The starting design was a 65-residue minibinder of three helices, modelled against a largely helical surface of a putative Fis-like DNA-binding protein from Gammaproteobacteria. All structures and binding effects described here were predicted by computation, and none was measured in an experiment.

Target sequence: MSLDKSKQPLCHQVTQALENYFAQLDGQEVVDLHALVISEVEKPLFEAVLNHTKSNQSKAAKMLGLSRGTLRKKLASYNLDI

Starting design: SPNKRAIALFQLPMAVLLELLKGDKELMEEAAEKGLRSFREKNPGITEEQFQQAKDYADNLIEQQ

Backbone model:
């Protein structure tokens, strides 16, 4: 495994970041990792797409490949429904 | 350490996020900005050096594109 980060593909960076996360647990049990990662990805993703579409939720839903209803529910869950 | 774990927990979703936005540098930069802001708000105990570490990580991922 390469330790050189300078030209690595983003998918390899994801794998390295996951390994580092496990190393920082210090033997703690991993719980809710899927929900944790998904929420930490979705919140900034939705914020950026909303900024990009000037808060047009219909356009944002289309860009994200989500139904408008699903996007609204997720935005409310992250307190982003402005 | 709690701060090292916080940085690792920032880096993992940031790498996933930027992989999802691969090919759209403007969205990558906007998403990284939002993720960094959230990281700072959730972790008020991190140092300026640790925040800069998180920012450099995201910037390096974007610049590789």
């Amino acid at each position: 495994m390469s330790l050189d980060k300078s030209k690595q593909p983003l998918c390899h960076q994801v794998t390295q970041a996951l390994e580092n996360y496990f190393a920082q647990l210090d033997g703690q049990e991993v719980v809710d990792l899927h929900a944790l990662v998904i929420s930490e990805v979705e919140k900034p993703l939705f914020e950026a797409v909303l900024n990009h579409t000037k808060s047009n939720q219909s356009k944002a839903a289309k860009m994200l490949g989500l139904s408008r209803g699903t996007l609204r529910k997720k935005l409310a869950s992250y307190n982003l429904d402005i | 350490s709690p701060n090292k774990r916080a940085i690792a927990l920032f880096q993992l979703p940031m790498a996933v996020l930027l992989e999802l936005l691969k090919g759209d540098k403007e969205l990558m930069e906007e998403a990284a900005e939002k993720g960094l802001r959230s990281f700072r708000e959730k972790n008020p105990g991190i140092t300026e050096e640790q925040f800069q570490q998180a920012k450099d990580y995201a910037d390096n991922l974007i610049e590789q594109q």

The binder's first helix supplied most of the interface. Its Leu9, Leu12, Val16, Leu17 and Leu21 lay along a hydrophobic stretch that included target Val14, Leu18, Tyr21, Leu36, Val37, Val41 and Leu45, while its Glu19 sat against target Leu10 and Cys11. The second helix ran beside the target from Glu40 to His52, with a salt bridge between binder Lys42 and target Glu40. From the third helix, binder Leu61 reached target Leu10 and Gln13. Each candidate carried one or more replacements in the binder and was compared with the template, meaning the best design up to that point.

The first candidate, Leu21Ile, was about as good a predicted binder as the starting design, which remained the template. Binder Leu21 had rested against target Leu45 from the end of the first helix, whereas isoleucine only grazed that residue. Elsewhere, a salt bridge appeared between binder Arg37 and target Glu47. A hydrophobic side chain of the same size thus seemed acceptable despite its different branching.

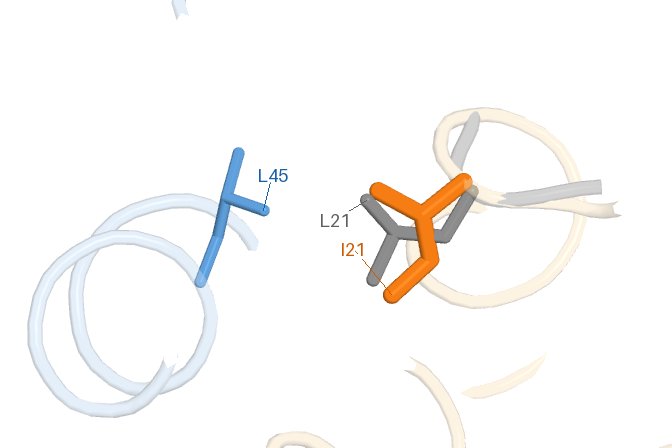
Leu21Ile is shown beside target Leu45, with the old side chain in gray, the new one in orange and the target residue in blue. Only one of the repeated predictions is pictured each time, with dashes for its possible hydrogen bonds; some don't hold up in repeat predictions, and the text doesn't count them.

Leu27Thr gave a far poorer predicted binder. In the template, this second-helix leucine lay against target Ala48 and His52, but the candidate could not be placed reliably on the target. Threonine is shorter, more polar and less favorable in a helix, so it may have failed to cover this patch.

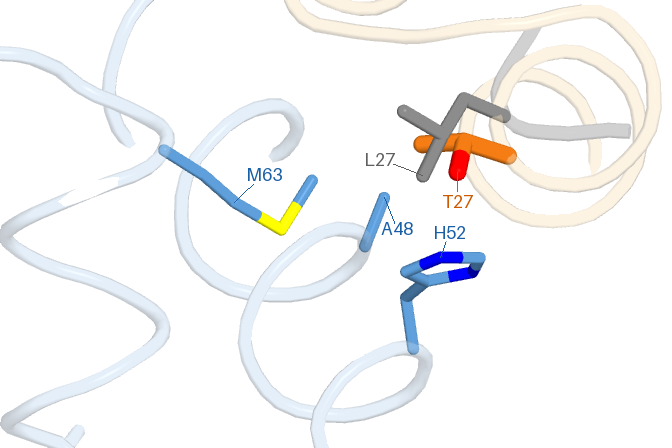
Leu27Thr is overlaid on the template's pose, with target Ala48, His52 and Met63.

With Ala31Phe, the design was also a much poorer predicted binder. Binder Ala31, in the second helix, had made only glancing contact with target Pro44 and Ala48, and no dependable arrangement of the complex emerged after the replacement. The alanine probably faced a space too narrow for an aromatic ring.

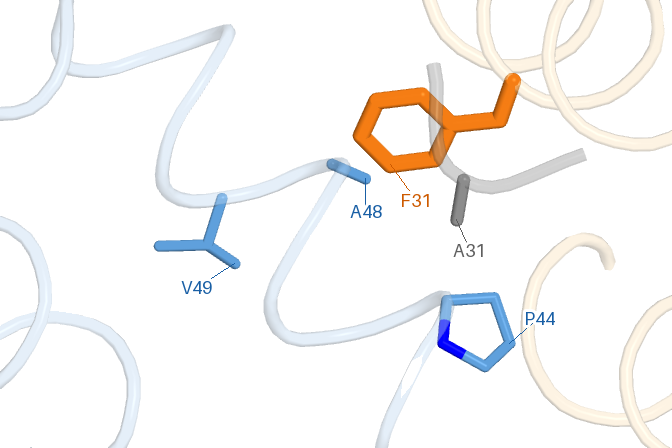
Ala31Phe is shown with target Pro44, Ala48 and Val49.

The Leu21Tyr candidate was a far poorer predicted binder than the template. Its position on the target was uncertain, leaving no new contacts to compare with the leucine's contact with target Leu45. Since isoleucine had been tolerated, the bulk of the ring or its polar hydroxyl was a plausible cause.

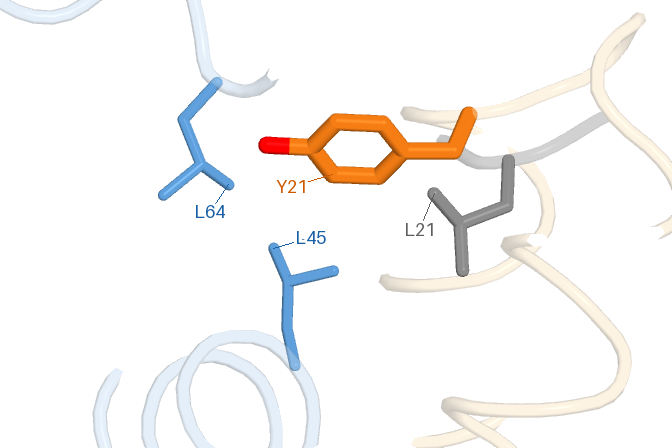
Leu21Tyr is shown with target Leu45 and Leu64.

Leu21Lys and Glu30Met, introduced together, produced a much poorer predicted binder. The original residues had met target Leu45 and Ala48, respectively, and the candidate had no well-defined binding position. Placing a charge beside target Leu45 may have been costly, but the effects of the two replacements could not be separated.

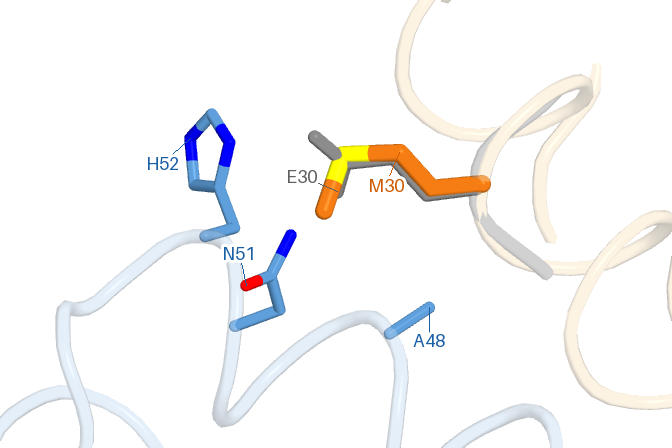
Glu30Met is overlaid on the template's pose, with target Ala48, Asn51 and His52.

Leu21Glu on its own made the design a far poorer predicted binder, again without a trustworthy model of the complex. A carboxylate is costly to remove from water and would be an unlikely partner for target Leu45, which the leucine had contacted. Taken together, the variants at binder position 21 suggested a need for a medium-sized aliphatic side chain.

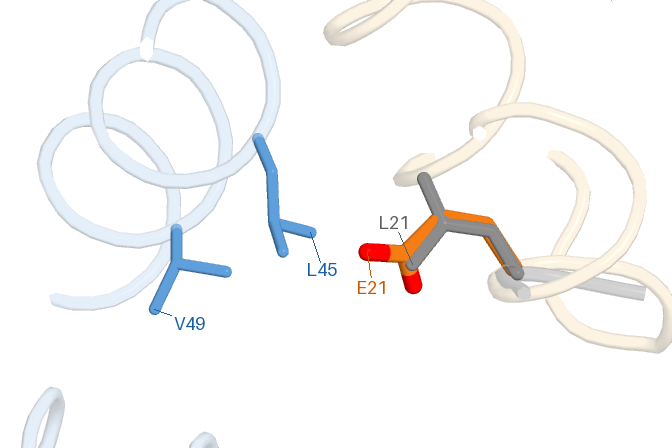
Leu21Glu is overlaid on the template's pose, with target Leu45 and Val49.

Glu19Met yielded a far better predicted binder and became the template. In the first helix, the glutamate had lain against target Leu10 and Cys11 and formed a hydrogen bond to the Cys11 backbone. Methionine gave up that bond, kept both neighbors and also reached target Val14. A flexible, nonpolar side chain apparently suited this hydrophobic patch well enough to outweigh the lost hydrogen bond.

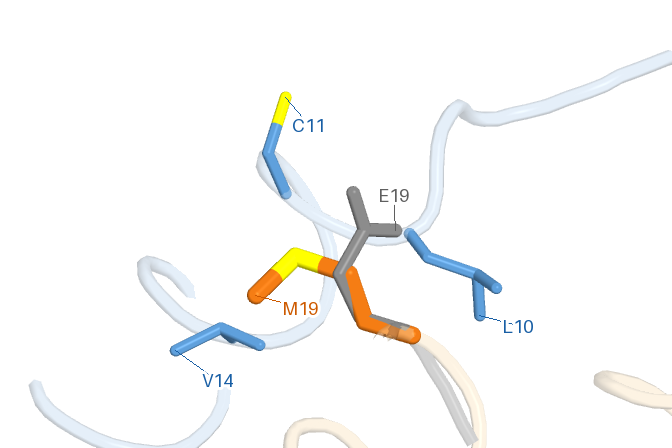
Glu19Met is shown with target Leu10, Cys11 and Val14.

On the Met19 template, Leu61Phe resulted in a much poorer predicted binder. The leucine had linked the binder's third helix to target Leu10 and Gln13, whereas the candidate's placement was too uncertain to interpret. The larger, more rigid ring may have fitted poorly near target Leu10, which binder Met19 also contacted.

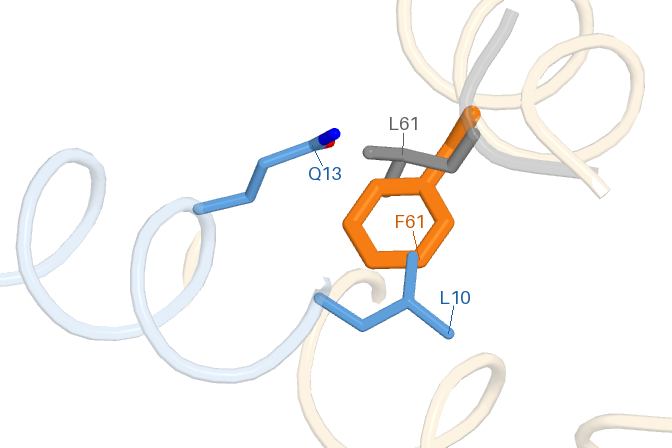
Leu61Phe is shown with target Leu10 and Gln13.

The candidate combining Leu20Met and Ser38Phe was a better predicted binder, and both replacements were carried forward. Binder Leu20 had only brushed target Val41, and methionine remained similarly peripheral to target Val41 and Leu45. In the second helix, Ser38 had lacked any consistent contact, whereas phenylalanine lay against target Lys43, Pro44 and Leu80. Binder Lys34 also gained contact with target Ala48. An aromatic ring can cover a proline and the aliphatic stem of a lysine, which offered a plausible explanation, although neither replacement was tested alone.

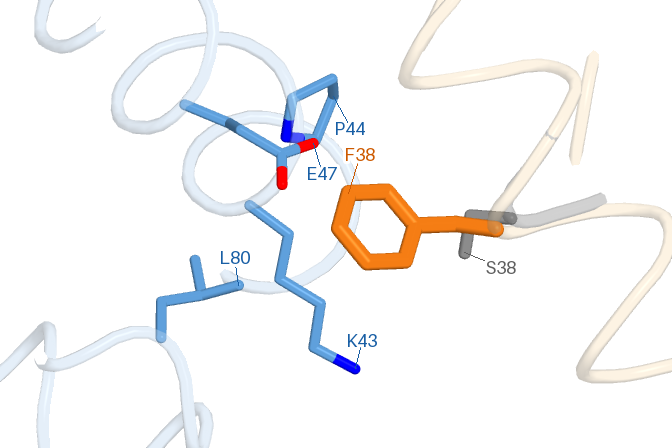
Ser38Phe is shown with target Lys43, Pro44, Glu47 and Leu80.

Relative to this new template, Val16Thr was a poorer predicted binder. The first-helix valine had bridged target Val14 and Val41, and threonine retained only Val41. Elsewhere, binder Gln64 met target Ser6, and binder Phe38 lost target Leu80. Threonine has nearly the shape of valine, so the likely cost was a hydroxyl in place of a methyl group between nonpolar target residues.

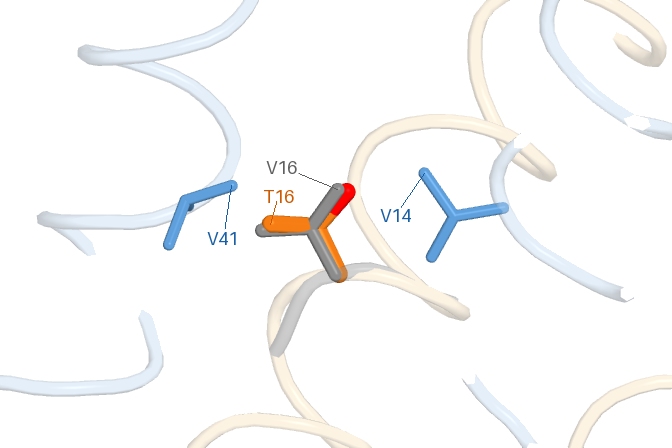
Val16Thr is shown with target Val14 and Val41.

Pairing Leu9His with Leu61Phe gave a far poorer predicted binder. Binder Leu9 had contacted target Tyr21 and Leu36, but the more polar histidine kept only Tyr21. Binder Phe61 preserved the contacts with target Leu10 and Gln13, while binder Phe38 lost target Leu80. Leu61Phe had already been strongly unfavorable alone on an earlier template, so the histidine's share of the decline remained unknown.

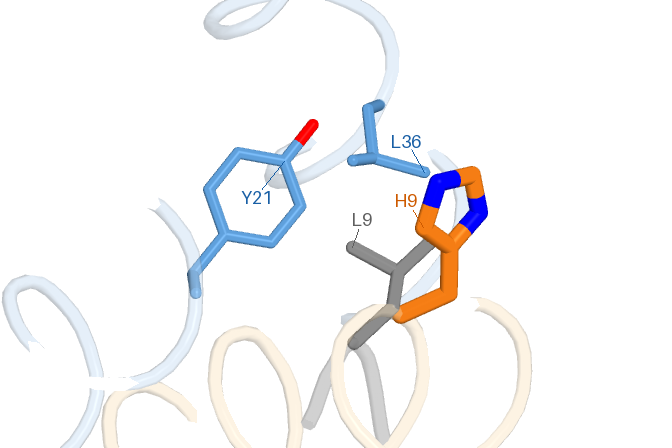
Leu9His is shown with target Tyr21 and Leu36.

Met19Glu, which restored the starting residue, made the design a poorer predicted binder. Where methionine had spanned target Leu10, Cys11 and Val14, glutamate met only Leu10. This supported the inference that the patch favored a nonpolar partner, and the template kept Met19.

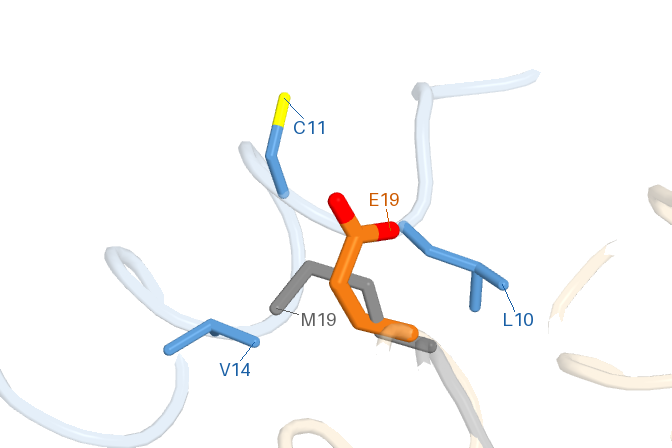
Met19Glu is shown with target Leu10, Cys11 and Val14.

A candidate with both Ala8Gln and Leu27Trp proved a much poorer predicted binder. In the template, binder Ala8 sat against target Asn20, Tyr21 and Gln24, of which glutamine retained only Gln24. Tryptophan kept the leucine's contacts with target Ala48 and His52 and extended to Val49 and Met63. Binder Gln64 gained a hydrogen bond to target Gln13, and binder Phe38 lost target Leu80. Either larger side chain could have disturbed the close approach of the helices, and the tryptophan's wider reach did not ensure a favorable result.

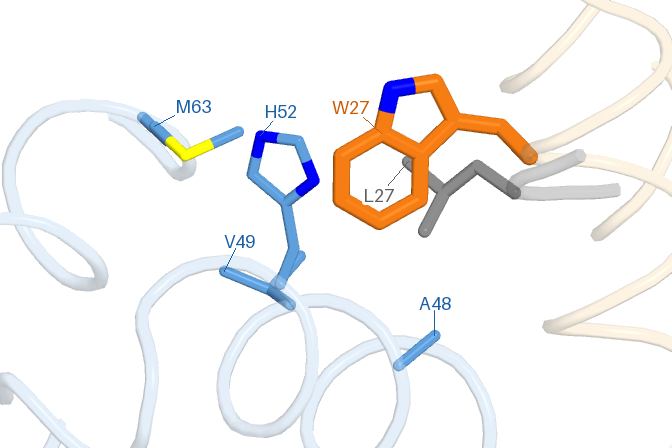
Leu27Trp is shown with target Ala48, Val49, His52 and Met63.

Gln11Leu led to a poorer predicted binder. The first-helix glutamine had lightly contacted target Ala17 and Asn20, and leucine merely skimmed Ala17. Binder Phe38 again lost target Leu80. The added hydrophobic surface found no close partner, but these small contact changes did not clearly explain the decline.

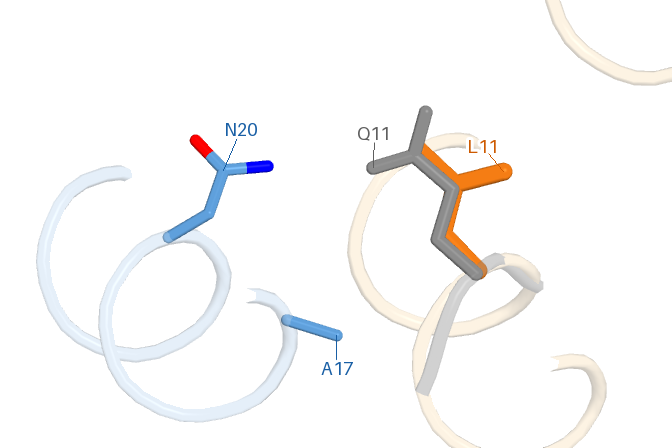
Gln11Leu is shown with target Ala17 and Asn20.

Gly35Leu was neither a clearly better nor a clearly poorer predicted binder, and it was not retained. Leucine turned the second-helix glycine's marginal contact with target Pro44 into a close one. Binder Leu18 and Gln64 also gained contacts with target Leu10 and Ser6, respectively, while binder Phe38 lost target Leu80. The position appeared to have room for a larger side chain without needing one.

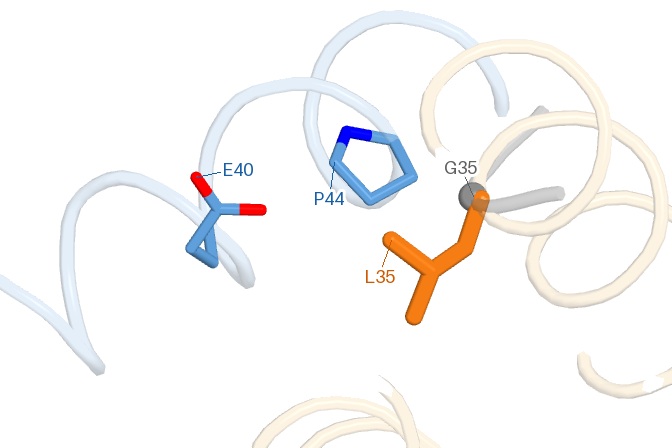
Gly35Leu is shown with target Glu40 and Pro44.

With Pro13Ala, the candidate was a better predicted binder and replaced the template. Both proline and alanine lay against target Glu40. Binder Leu9 gained a contact with that glutamate, and binder Phe38 lost target Leu80, so the contacts alone gave little explanation. Proline lacks the backbone amide hydrogen needed for regular helical bonding, and alanine may have steadied the first helix while remaining small enough to fit.

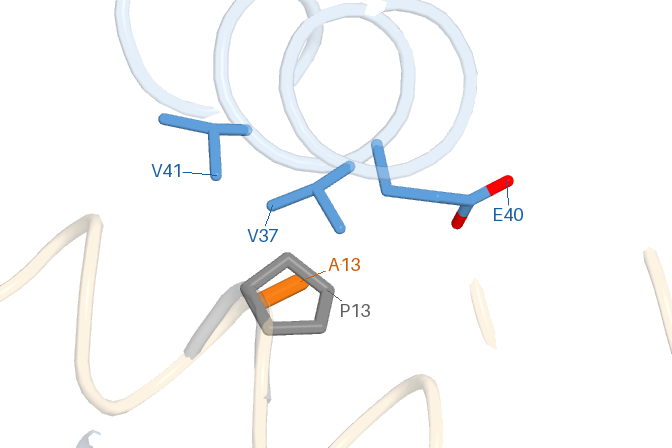
Pro13Ala is shown with target Val37, Glu40 and Val41.

Lys34Ala gave a predicted binder comparable to the template, which therefore kept its lysine. From the second helix, Lys34 had contacted target Pro44, Glu47 and Ala48, and alanine retained Pro44 and Glu47. Neither the length nor the charge of the lysine seemed to contribute much, despite the nearby glutamate.

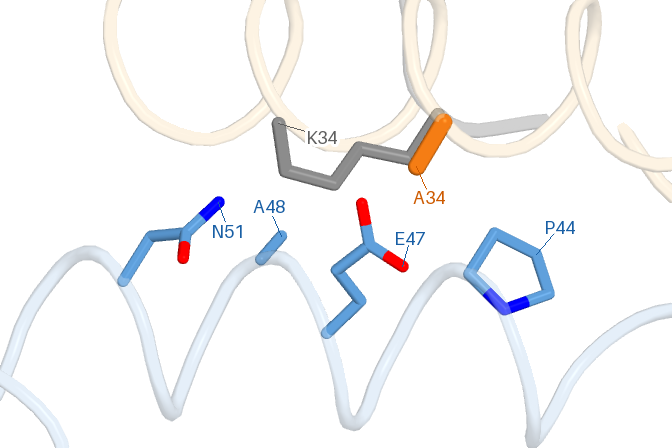
Lys34Ala is shown with target Pro44, Glu47, Ala48 and Asn51.

The best design of the series carried Pro13Ala, Glu19Met, Leu20Met and Ser38Phe. It was a far better predicted binder than the starting design, and its interface was modelled with confidence.

Final design: SPNKRAIALFQLAMAVLLMMLKGDKELMEEAAEKGLRFFREKNPGITEEQFQQAKDYADNLIEQQ

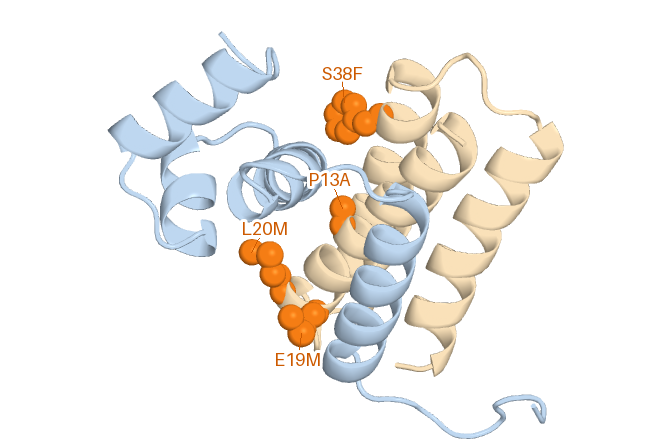
The whole final complex is shown with the target in pale blue, the binder in pale orange and the side chains that differ from the starting design as orange spheres.

Overall, the predictions favored a first helix that presented a continuous nonpolar face to the target. Binder Met19 covered target Leu10, Cys11 and Val14, binder Val16 bridged target Val14 and Val41, and leucine or isoleucine at binder position 21 suited the site beside target Leu45. Alanine was preferred to proline at binder position 13. Binder Ala8, Leu9, Leu12, Ala15 and Leu17 completed this face in the model, although none was varied alone.

On the binder's other helices, the predictions favored Leu27 against target Ala48 and His52, a small residue at position 31, and leucine over phenylalanine at position 61, beside target Gln13. Binder Phe38, favored jointly with Met20, covered target Lys43, Pro44 and Glu47, while its contact with target Leu80 appeared dispensable. Binder Arg37 and Lys42 formed salt bridges with target Glu47 and Glu40, respectively, whose value was not tested, and binder positions 34 and 35 tolerated the replacements tried. The predictions argued against glutamate at binder positions 19 and 21, threonine at 16 and 27, leucine at the peripheral position 11, and the aromatic rings tried at 21, 31 and 61.